# Nanobody design against a Eubacteriales polyketide cyclase

The target is a polyketide cyclase from Eubacteriales.

Target sequence: MKKFEAQVSLMTGKSDKEIWDIWTDIANWTKWDDSTKVEIDGAFQVGSTIRCHTEGDDEPRCMTIVSVKENEEFTDQTVLPFGKITTSHIIKSFEGNIQVTHKIVAEMNDDMAAMFGTEIFPHIQSGIFEALNRLINL

Starting nanobody, numbered sequentially along the chain: QVQLVESGGGLVQAGGSLRLSCAASGSTGIFKIMGWYRQAPGKQRDFLAVILSSGSTAYADSVKGRFTISRDNAKNTAYLQMNSLKVEDTAVYYCAAALRLSDLISYWGQGTQVTVSS

Predicted structure:
Amino acid sequence: MKKFEAQVSLMTGKSDKEIWDIWTDIANWTKWDDSTKVEIDGAFQVGSTIRCHTEGDDEPRCMTIVSVKENEEFTDQTVLPFGKITTSHIIKSFEGNIQVTHKIVAEMNDDMAAMFGTEIFPHIQSGIFEALNRLINL
Amino acid sequence: QVQLVESGGGLVQAGGSLRLSCAASGSTGIFKIMGWYRQAPGKQRDFLAVILSSGSTAYADSVKGRFTISRDNAKNTAYLQMNSLKVEDTAVYYCAAALRLSDLISYWGQGTQVTVSS
Repeated sequence: MKKFEAQVSLMTGKSDKEIWDIWTDIANWTKWDDSTKVEIDGAFQVGSTIRCHTEGDDEPRCMTIVSVKENEEFTDQTVLPFGKITTSHIIKSFEGNIQVTHKIVAEMNDDMAAMFGTEIFPHIQSGIFEALNRLINL
Repeated sequence: QVQLVESGGGLVQAGGSLRLSCAASGSTGIFKIMGWYRQAPGKQRDFLAVILSSGSTAYADSVKGRFTISRDNAKNTAYLQMNSLKVEDTAVYYCAAALRLSDLISYWGQGTQVTVSS
């Protein structure tokens, strides 16, 4: 199993509550996430599934919430036949400023790792920066 | 709903060849990733080969030079050409696929048995 990690941390003038409200407002993820529609199968809580639809795709990307700490963090996870993707979303305070972090950890089968690293993971990396940048500028 | 159906398995003598097919149905889009795994009794499921819709491929070291993955995007079908088969290639062979590059593998087939006799 090979591990690929990427994270982006940006400072914002928004409060922790403002960031939390943006993250939990699932239907409006389309304002910062590269999706055409986003749904959740219940409350924003551990065990709920978030479904992200993208233009041209018949099936949504499905992520299960595995951790929630209100105004601090949430983590989702997708378990796949070739690997697992874990995405963490973290708020930290520094002397009156708020740092927002989006972190992704992809665990991949060893034999697929070289192709994943060259052909697939760079798209994931650019996506997390672009999404977070849009989010803090809402 | 998406289904992957493998075919082409069976009994073959060592040194022989088989061609496996994986037909995908229930999607209006092209799978960005299609691949093959196998599982022998009492073993973990092993990666064999993967092909992207772009045509890019990767192979496990154990099958390089003997196995070739290909695909027909119009038919939403992947193929595994297996040459120079050995008794240790005996396993259930599984097709796997994903609709997007970011999804890795979202779907598995039911599996098809390949048995190589000496």

All structures and binding effects here are computed estimates that only experiments could confirm.

## CDR2 and the target helix around M115 and E119

The first variant mutates T to I at position 57 in the binder's CDR2, where the threonine only grazes target M115. The mutation is predicted to be beneficial and is carried forward. I57 has no lasting contact with the target, but binder S54 gains a hydrogen bond to target E119 and binder L104 now packs against target R61. Any benefit is therefore probably indirect.

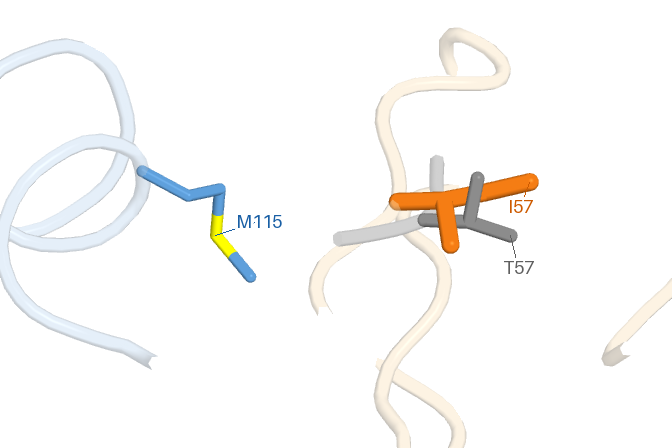
T to I at position 57 beside target M115, with the old side chain gray, the new one orange and target residues blue. Here and below, any dashes link polar atoms that lie close in one sampled model; a bond that most other predictions lack is treated as absent in the text.

The next variant combines S to N at position 54 with A to G at position 58. Binder S54 hydrogen-bonds to target E119, and A58 rests against target M115. Predicted binding is greatly reduced from the best design so far, and no reliable bound arrangement emerges. Asparagine may not reproduce the serine's hydrogen bond, and glycine removes a methyl group while loosening the backbone; either could be responsible.

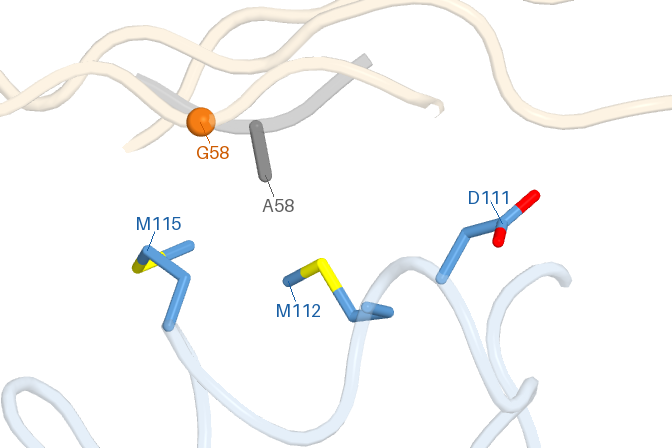
A to G at position 58, with target D111, M112 and M115.

Binder S56 also hydrogen-bonds to target E119, and the following variant mutates S to D at position 56. This is predicted to be deleterious. The complex cannot be modelled with confidence, but replacing a hydroxyl donor with a carboxylate next to a glutamate would plausibly cost the bond and add repulsion.

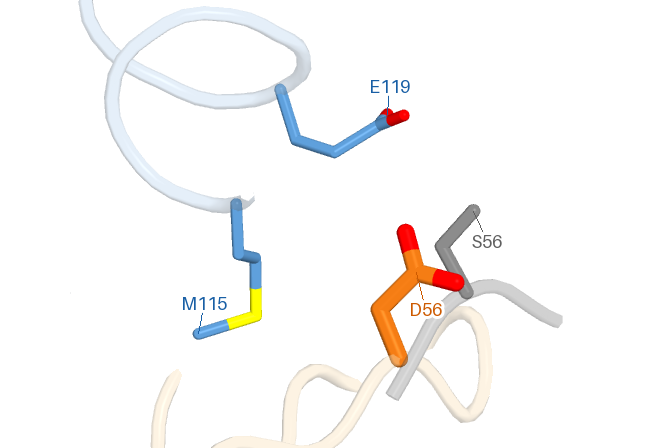
S to D at position 56, with target M115 and E119.

Another variant pairs S to K at position 56 with A to L at position 58, replacing the same serine and the alanine that lies on target M115. The pair is predicted to be strongly deleterious, and the binder's placement becomes uncertain. Although lysine complements the charge of target E119, both new side chains are much larger and may not fit this close to the helix.

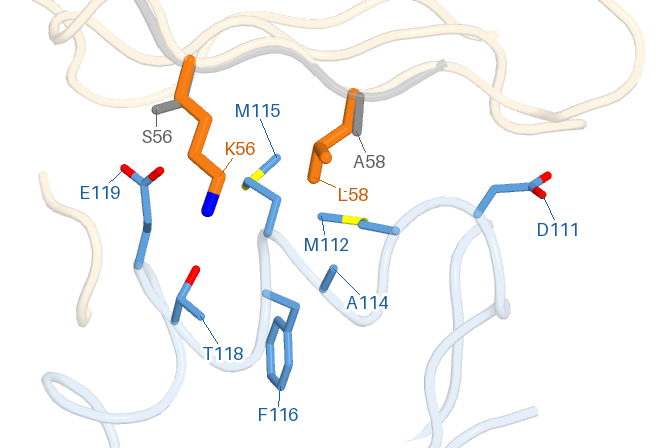
S to K at position 56 and A to L at position 58, overlaid on the earlier complex near target M115 and E119.

Binder L52 packs against both M115 and E119 of the target. With L to R at position 52, predicted binding is sharply reduced. There is no dependable model of the complex, but a long, charged side chain seems a poor substitute for leucine against methionine, even with a glutamate nearby.

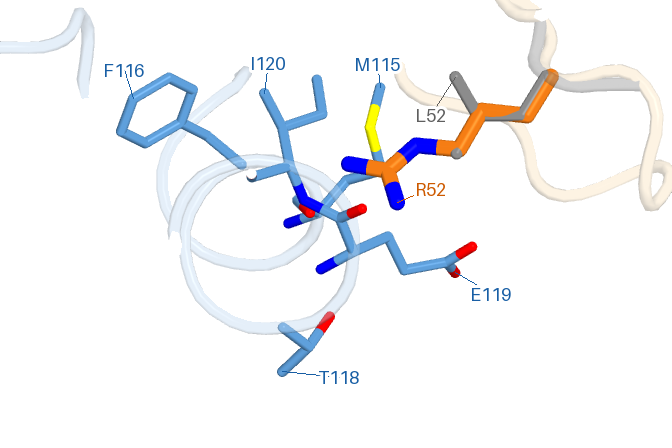
L to R at position 52, overlaid on the earlier complex with target M115, F116, T118, E119 and I120.

The mutation L to F at position 52 puts an aromatic ring in place of that leucine on target M115 and E119. It is predicted to be highly deleterious, again without a trustworthy bound model. Hydrophobicity alone is apparently insufficient, and the site may need leucine's size and branched shape.

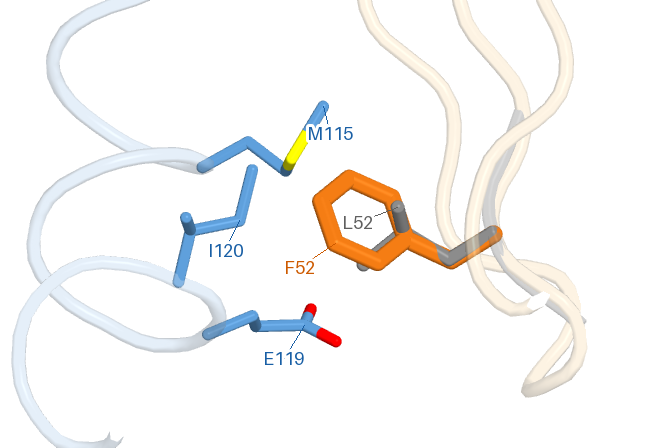
L to F at position 52, overlaid on the earlier complex with target M115, E119 and I120.

Next, L to D at position 52 comes with Y to Q at position 59, where the binder's tyrosine just brushes target D111. Predicted binding is much reduced, and the docking is unresolved. Aspartate would trade nonpolar packing on target M115 for a negative charge beside E119. That fits the other results at position 52, although the glutamine could also contribute.

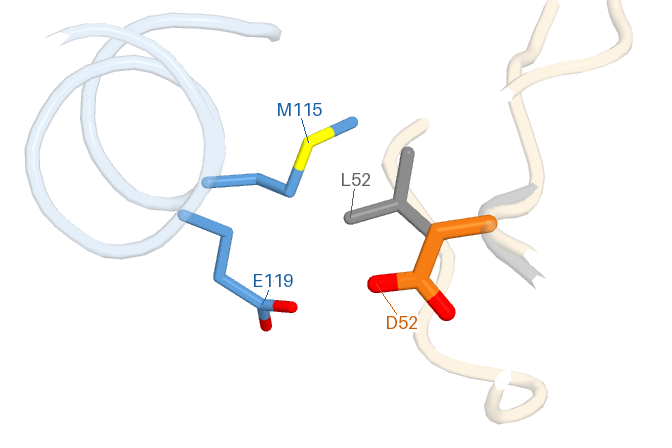
L to D at position 52, overlaid on the earlier complex with target M115 and E119.

## CDR3 near target H123 and D57

In CDR3, binder L101 lies against target H123. The mutation L to T at position 101 is predicted to be deleterious. No convincing complex is obtained, but the shorter, more polar threonine probably covers less of the histidine ring.

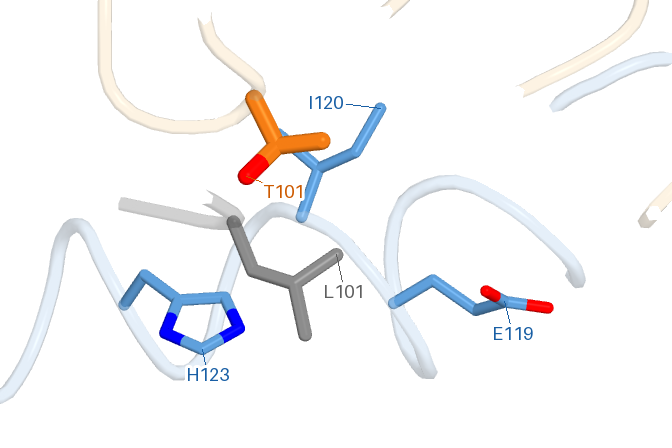
L to T at position 101, with target E119, I120 and H123.

The following variant carries S to D at position 102 and D to N at position 103. Binder S102 packs on target H123, while D103 has no persistent partner on the target. Predicted binding is greatly improved, and both mutations enter the best design so far.

D102 keeps the contact with H123, and N103 forms a hydrogen bond to target D57. Binder A96 and A98 now meet target F82, and binder L104 moves from target R61 and L80 to F116, while binder Y37 loses F82. Exchanging a carboxylate for a hydrogen-bond donor plausibly suits the acidic target loop around D57, but neither mutation is tested alone.

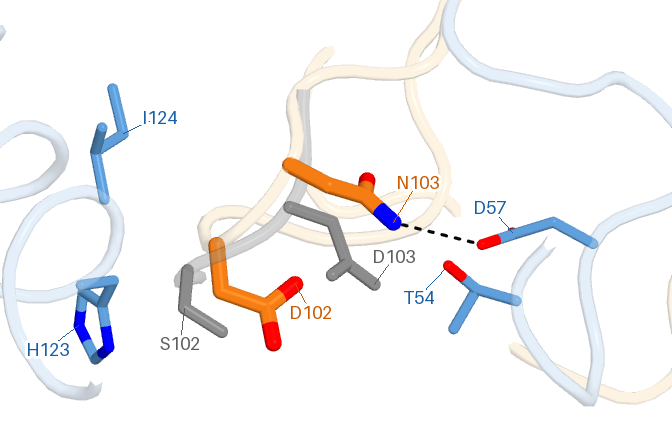
S to D at position 102 and D to N at position 103, with target T54, D57, H123 and I124.

## The surface around target P81, F82 and M115

One variant joins G to F at position 35 in CDR1 with L to I at position 104 in CDR3. Binder G35 is in marginal contact with target F82, and L104 packs against target F116 and I124. Together the mutations are predicted to be deleterious. F35 reaches target P81 and F82, but I104 only skims target L80. Binder I33 and V50 lose target F82, and binder A96 loses P81. The added ring may displace its neighbors, or isoleucine may fit less well than leucine.

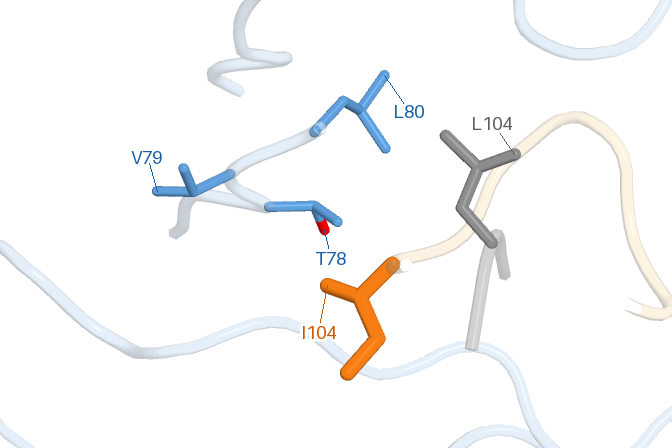
L to I at position 104, with the old binder overlaid on the new complex near target T78, V79 and L80.

The next combines I to F at position 33 in CDR1 with V to Q at position 50 in CDR2. Both original residues contact target F82, and V50 also packs on target M112 and M115. Predicted binding is severely reduced. The binder shifts: F33 lies on target P81 and F82, Q50 hydrogen-bonds to target N109, and L101 meets target F82, M112 and M115. Binder F47 loses target D111 and M112, and binder L52 loses M115. Extra bulk, or a polar group in this hydrophobic patch, may upset the original fit.

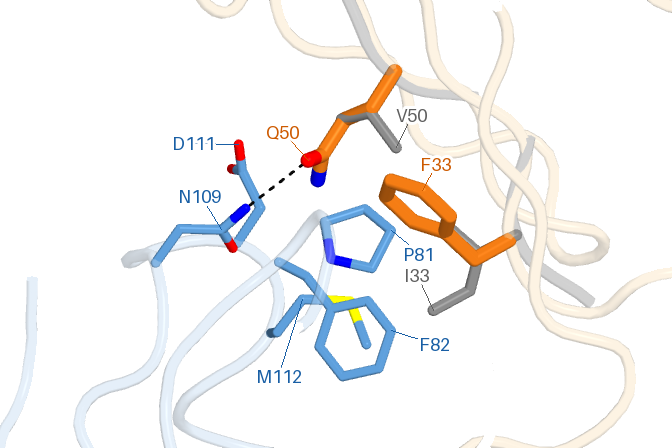
I to F at position 33 and V to Q at position 50, with the old binder overlaid on the new complex near target P81, F82, N109, D111 and M112.

Back in CDR2, I to F at position 57 replaces a residue that only lightly touches target M115. Predicted binding is essentially unchanged, and isoleucine stays. F57 makes no consistent target contact, which suggests that this position sits at the edge of the interface and has room for a larger side chain.

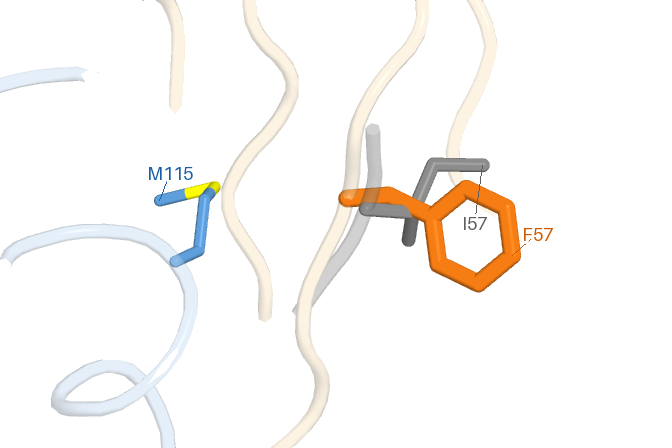
I to F at position 57, with target M115.

## The target loop from D57 to R61

Binder I105 in CDR3 packs against target D57, E59 and R61. Mutating I to G at position 105 is predicted to be strongly deleterious. The glycine holds no stable contact, binder A96 and A98 lose target F82, and binder D102 loses target H123. The isoleucine probably both covers the nonpolar parts of these charged residues and steadies the rest of CDR3.

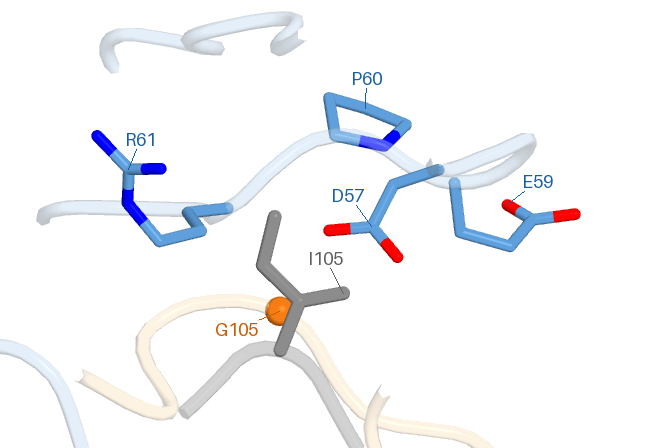
I to G at position 105, with target D57, E59, P60 and R61.

## The target helix and the P81–F82 loop

The mutation L to F at position 52 is now tried with D102 and N103 in the binder, the leucine still resting on target M115 and E119. Predicted binding is once more greatly reduced, with no reliable placement. The altered CDR3 apparently does not relax the preference for leucine.

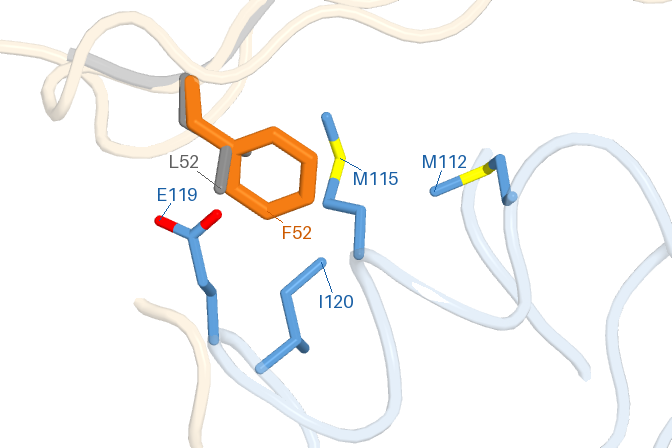
L to F at position 52, overlaid on the earlier complex with target M112, M115, E119 and I120.

In CDR3, S to M at position 106 replaces a serine that sits against target P81 and F82. The mutation is predicted to be beneficial and joins the best design so far. M106 contacts the same two residues, and its flexible, nonpolar side chain likely suits their rings better than a hydroxyl does. Binder L99 gains packing on target D57, and binder N103 gains hydrogen bonds to target T54 and R61. Meanwhile, binder I33 and V50 lose target F82, and binder Y37 loses a hydrogen bond to the backbone of target P81.

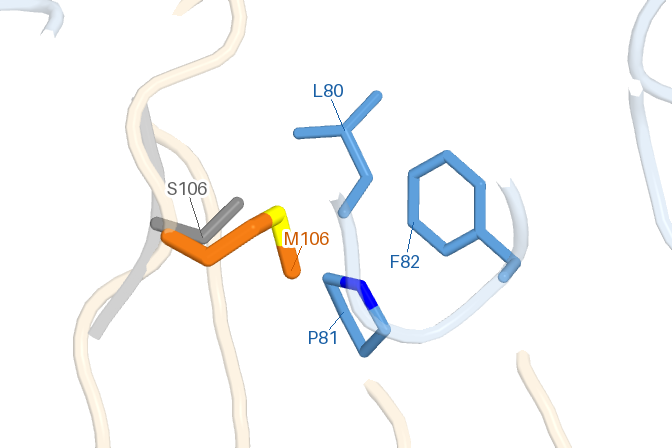
S to M at position 106, with target L80, P81 and F82.

At the end of CDR2, Y to H at position 59 changes a residue in slight contact with target D111. This is predicted to be neutral, so the tyrosine is retained. H59 is similarly peripheral. The backbone of binder D61 gains a hydrogen bond to target D111 while binder A58 loses target M115, and these small changes may offset each other.

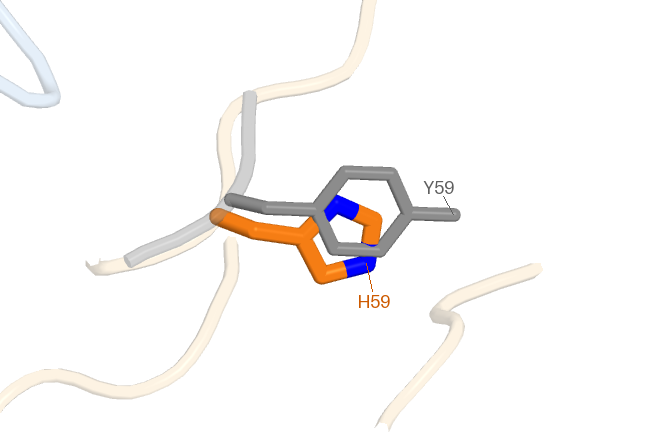
Y to H at position 59, with no target residue near enough to be drawn.

## CDR3 between target H123 and the acidic loop

The mutation L to N at position 101 again replaces the binder leucine on target H123. Predicted binding is greatly reduced. N101 still packs on H123 and even hydrogen-bonds to it and to the backbone of target E119. Elsewhere, binder I33, N103 and L104 gain contacts with target I120, D57 and I85, respectively. However, binder R100 loses its bond to the backbone of target E55, N103 loses target R61, and L104 loses target I120. Together with the threonine result, this suggests that polar groups do not make up for leucine's nonpolar surface here.

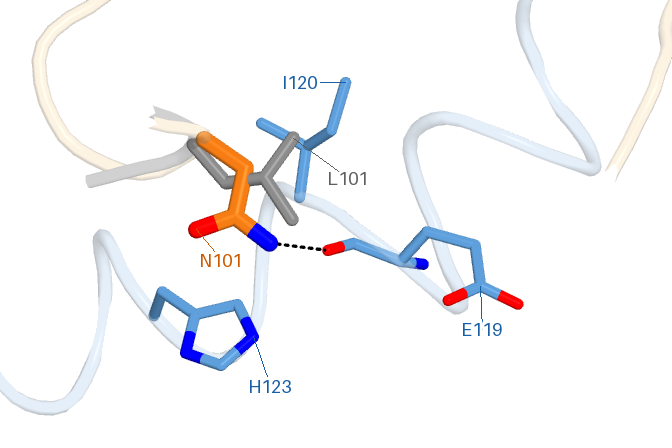
L to N at position 101, with target E119, I120 and H123.

Another CDR3 variant has L to G at position 99 and Y to N at position 107. Binder L99 packs on target D57. Y107 hydrogen-bonds to D57 and to the backbone of target D58 and E59, and also lies against E59. The combination is predicted to be highly deleterious.

The G99 backbone bonds to target D57, and N107 keeps the bonds to D57 and D58 but loses E59. Binder R100 gives up target E55 and forms a salt bridge with target D34, which is also unfavorably close to binder D102. Binder L104 loses target I124. Shrinking both side chains probably lets CDR3 rearrange, though their separate effects are unknown.

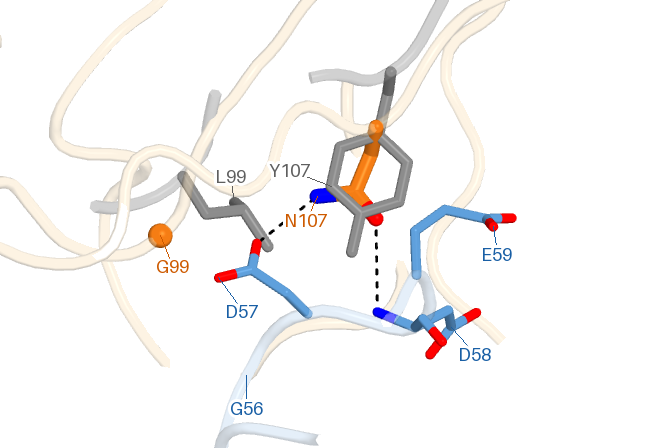
L to G at position 99 and Y to N at position 107, with target G56, D57, D58 and E59.

## What the target favors

The best design overall carries T to I at position 57, S to D at position 102, D to N at position 103 and S to M at position 106. Its predicted binding is greatly improved over the start, and its interface is modelled with confidence.

Final sequence: QVQLVESGGGLVQAGGSLRLSCAASGSTGIFKIMGWYRQAPGKQRDFLAVILSSGSIAYADSVKGRFTISRDNAKNTAYLQMNSLKVEDTAVYYCAAALRLDNLIMYWGQGTQVTVSS

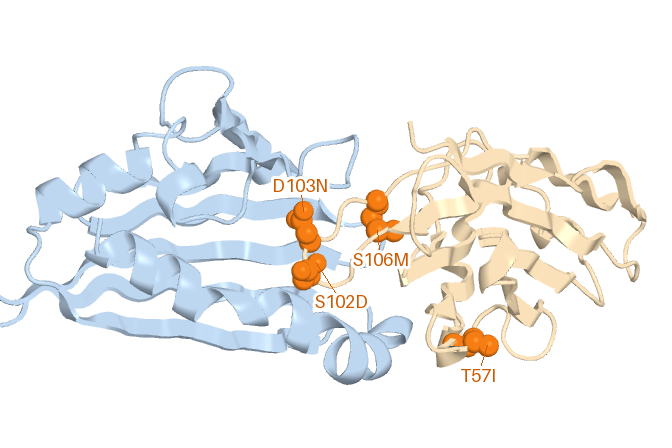
The final complex, with the target pale blue, the binder pale orange and side chains that differ from the start as orange spheres.

Along the target helix bearing M112, M115, E119 and I120, the predictions favor a close nonpolar fit from binder V50, A58 and especially L52. Small hydroxyl donors at binder positions 54 and 56 suit target E119. Binder positions 57 and 59 tolerate the aromatic replacements tried.

In CDR3, they favor leucine at position 101 against target H123, leucine at 104 among target L80, F82, I120 and I124, and methionine at 106 on target P81 and F82. The acidic target loop from T54 to R61 is best served by packing from binder L99 and I105 and hydrogen bonds from R100, N103 and Y107. D102 and N103 are supported only as a pair.

The predictions argue against charged or aromatic residues at binder position 52, an acid at 56, polar residues at 101 and glycine at 105. Paired mutations also counsel caution with added bulk at 33, 35 and 58, a polar residue at 50, and smaller residues at 99 and 107. New hydrogen bonds are not expected to help when they come at the cost of existing packing.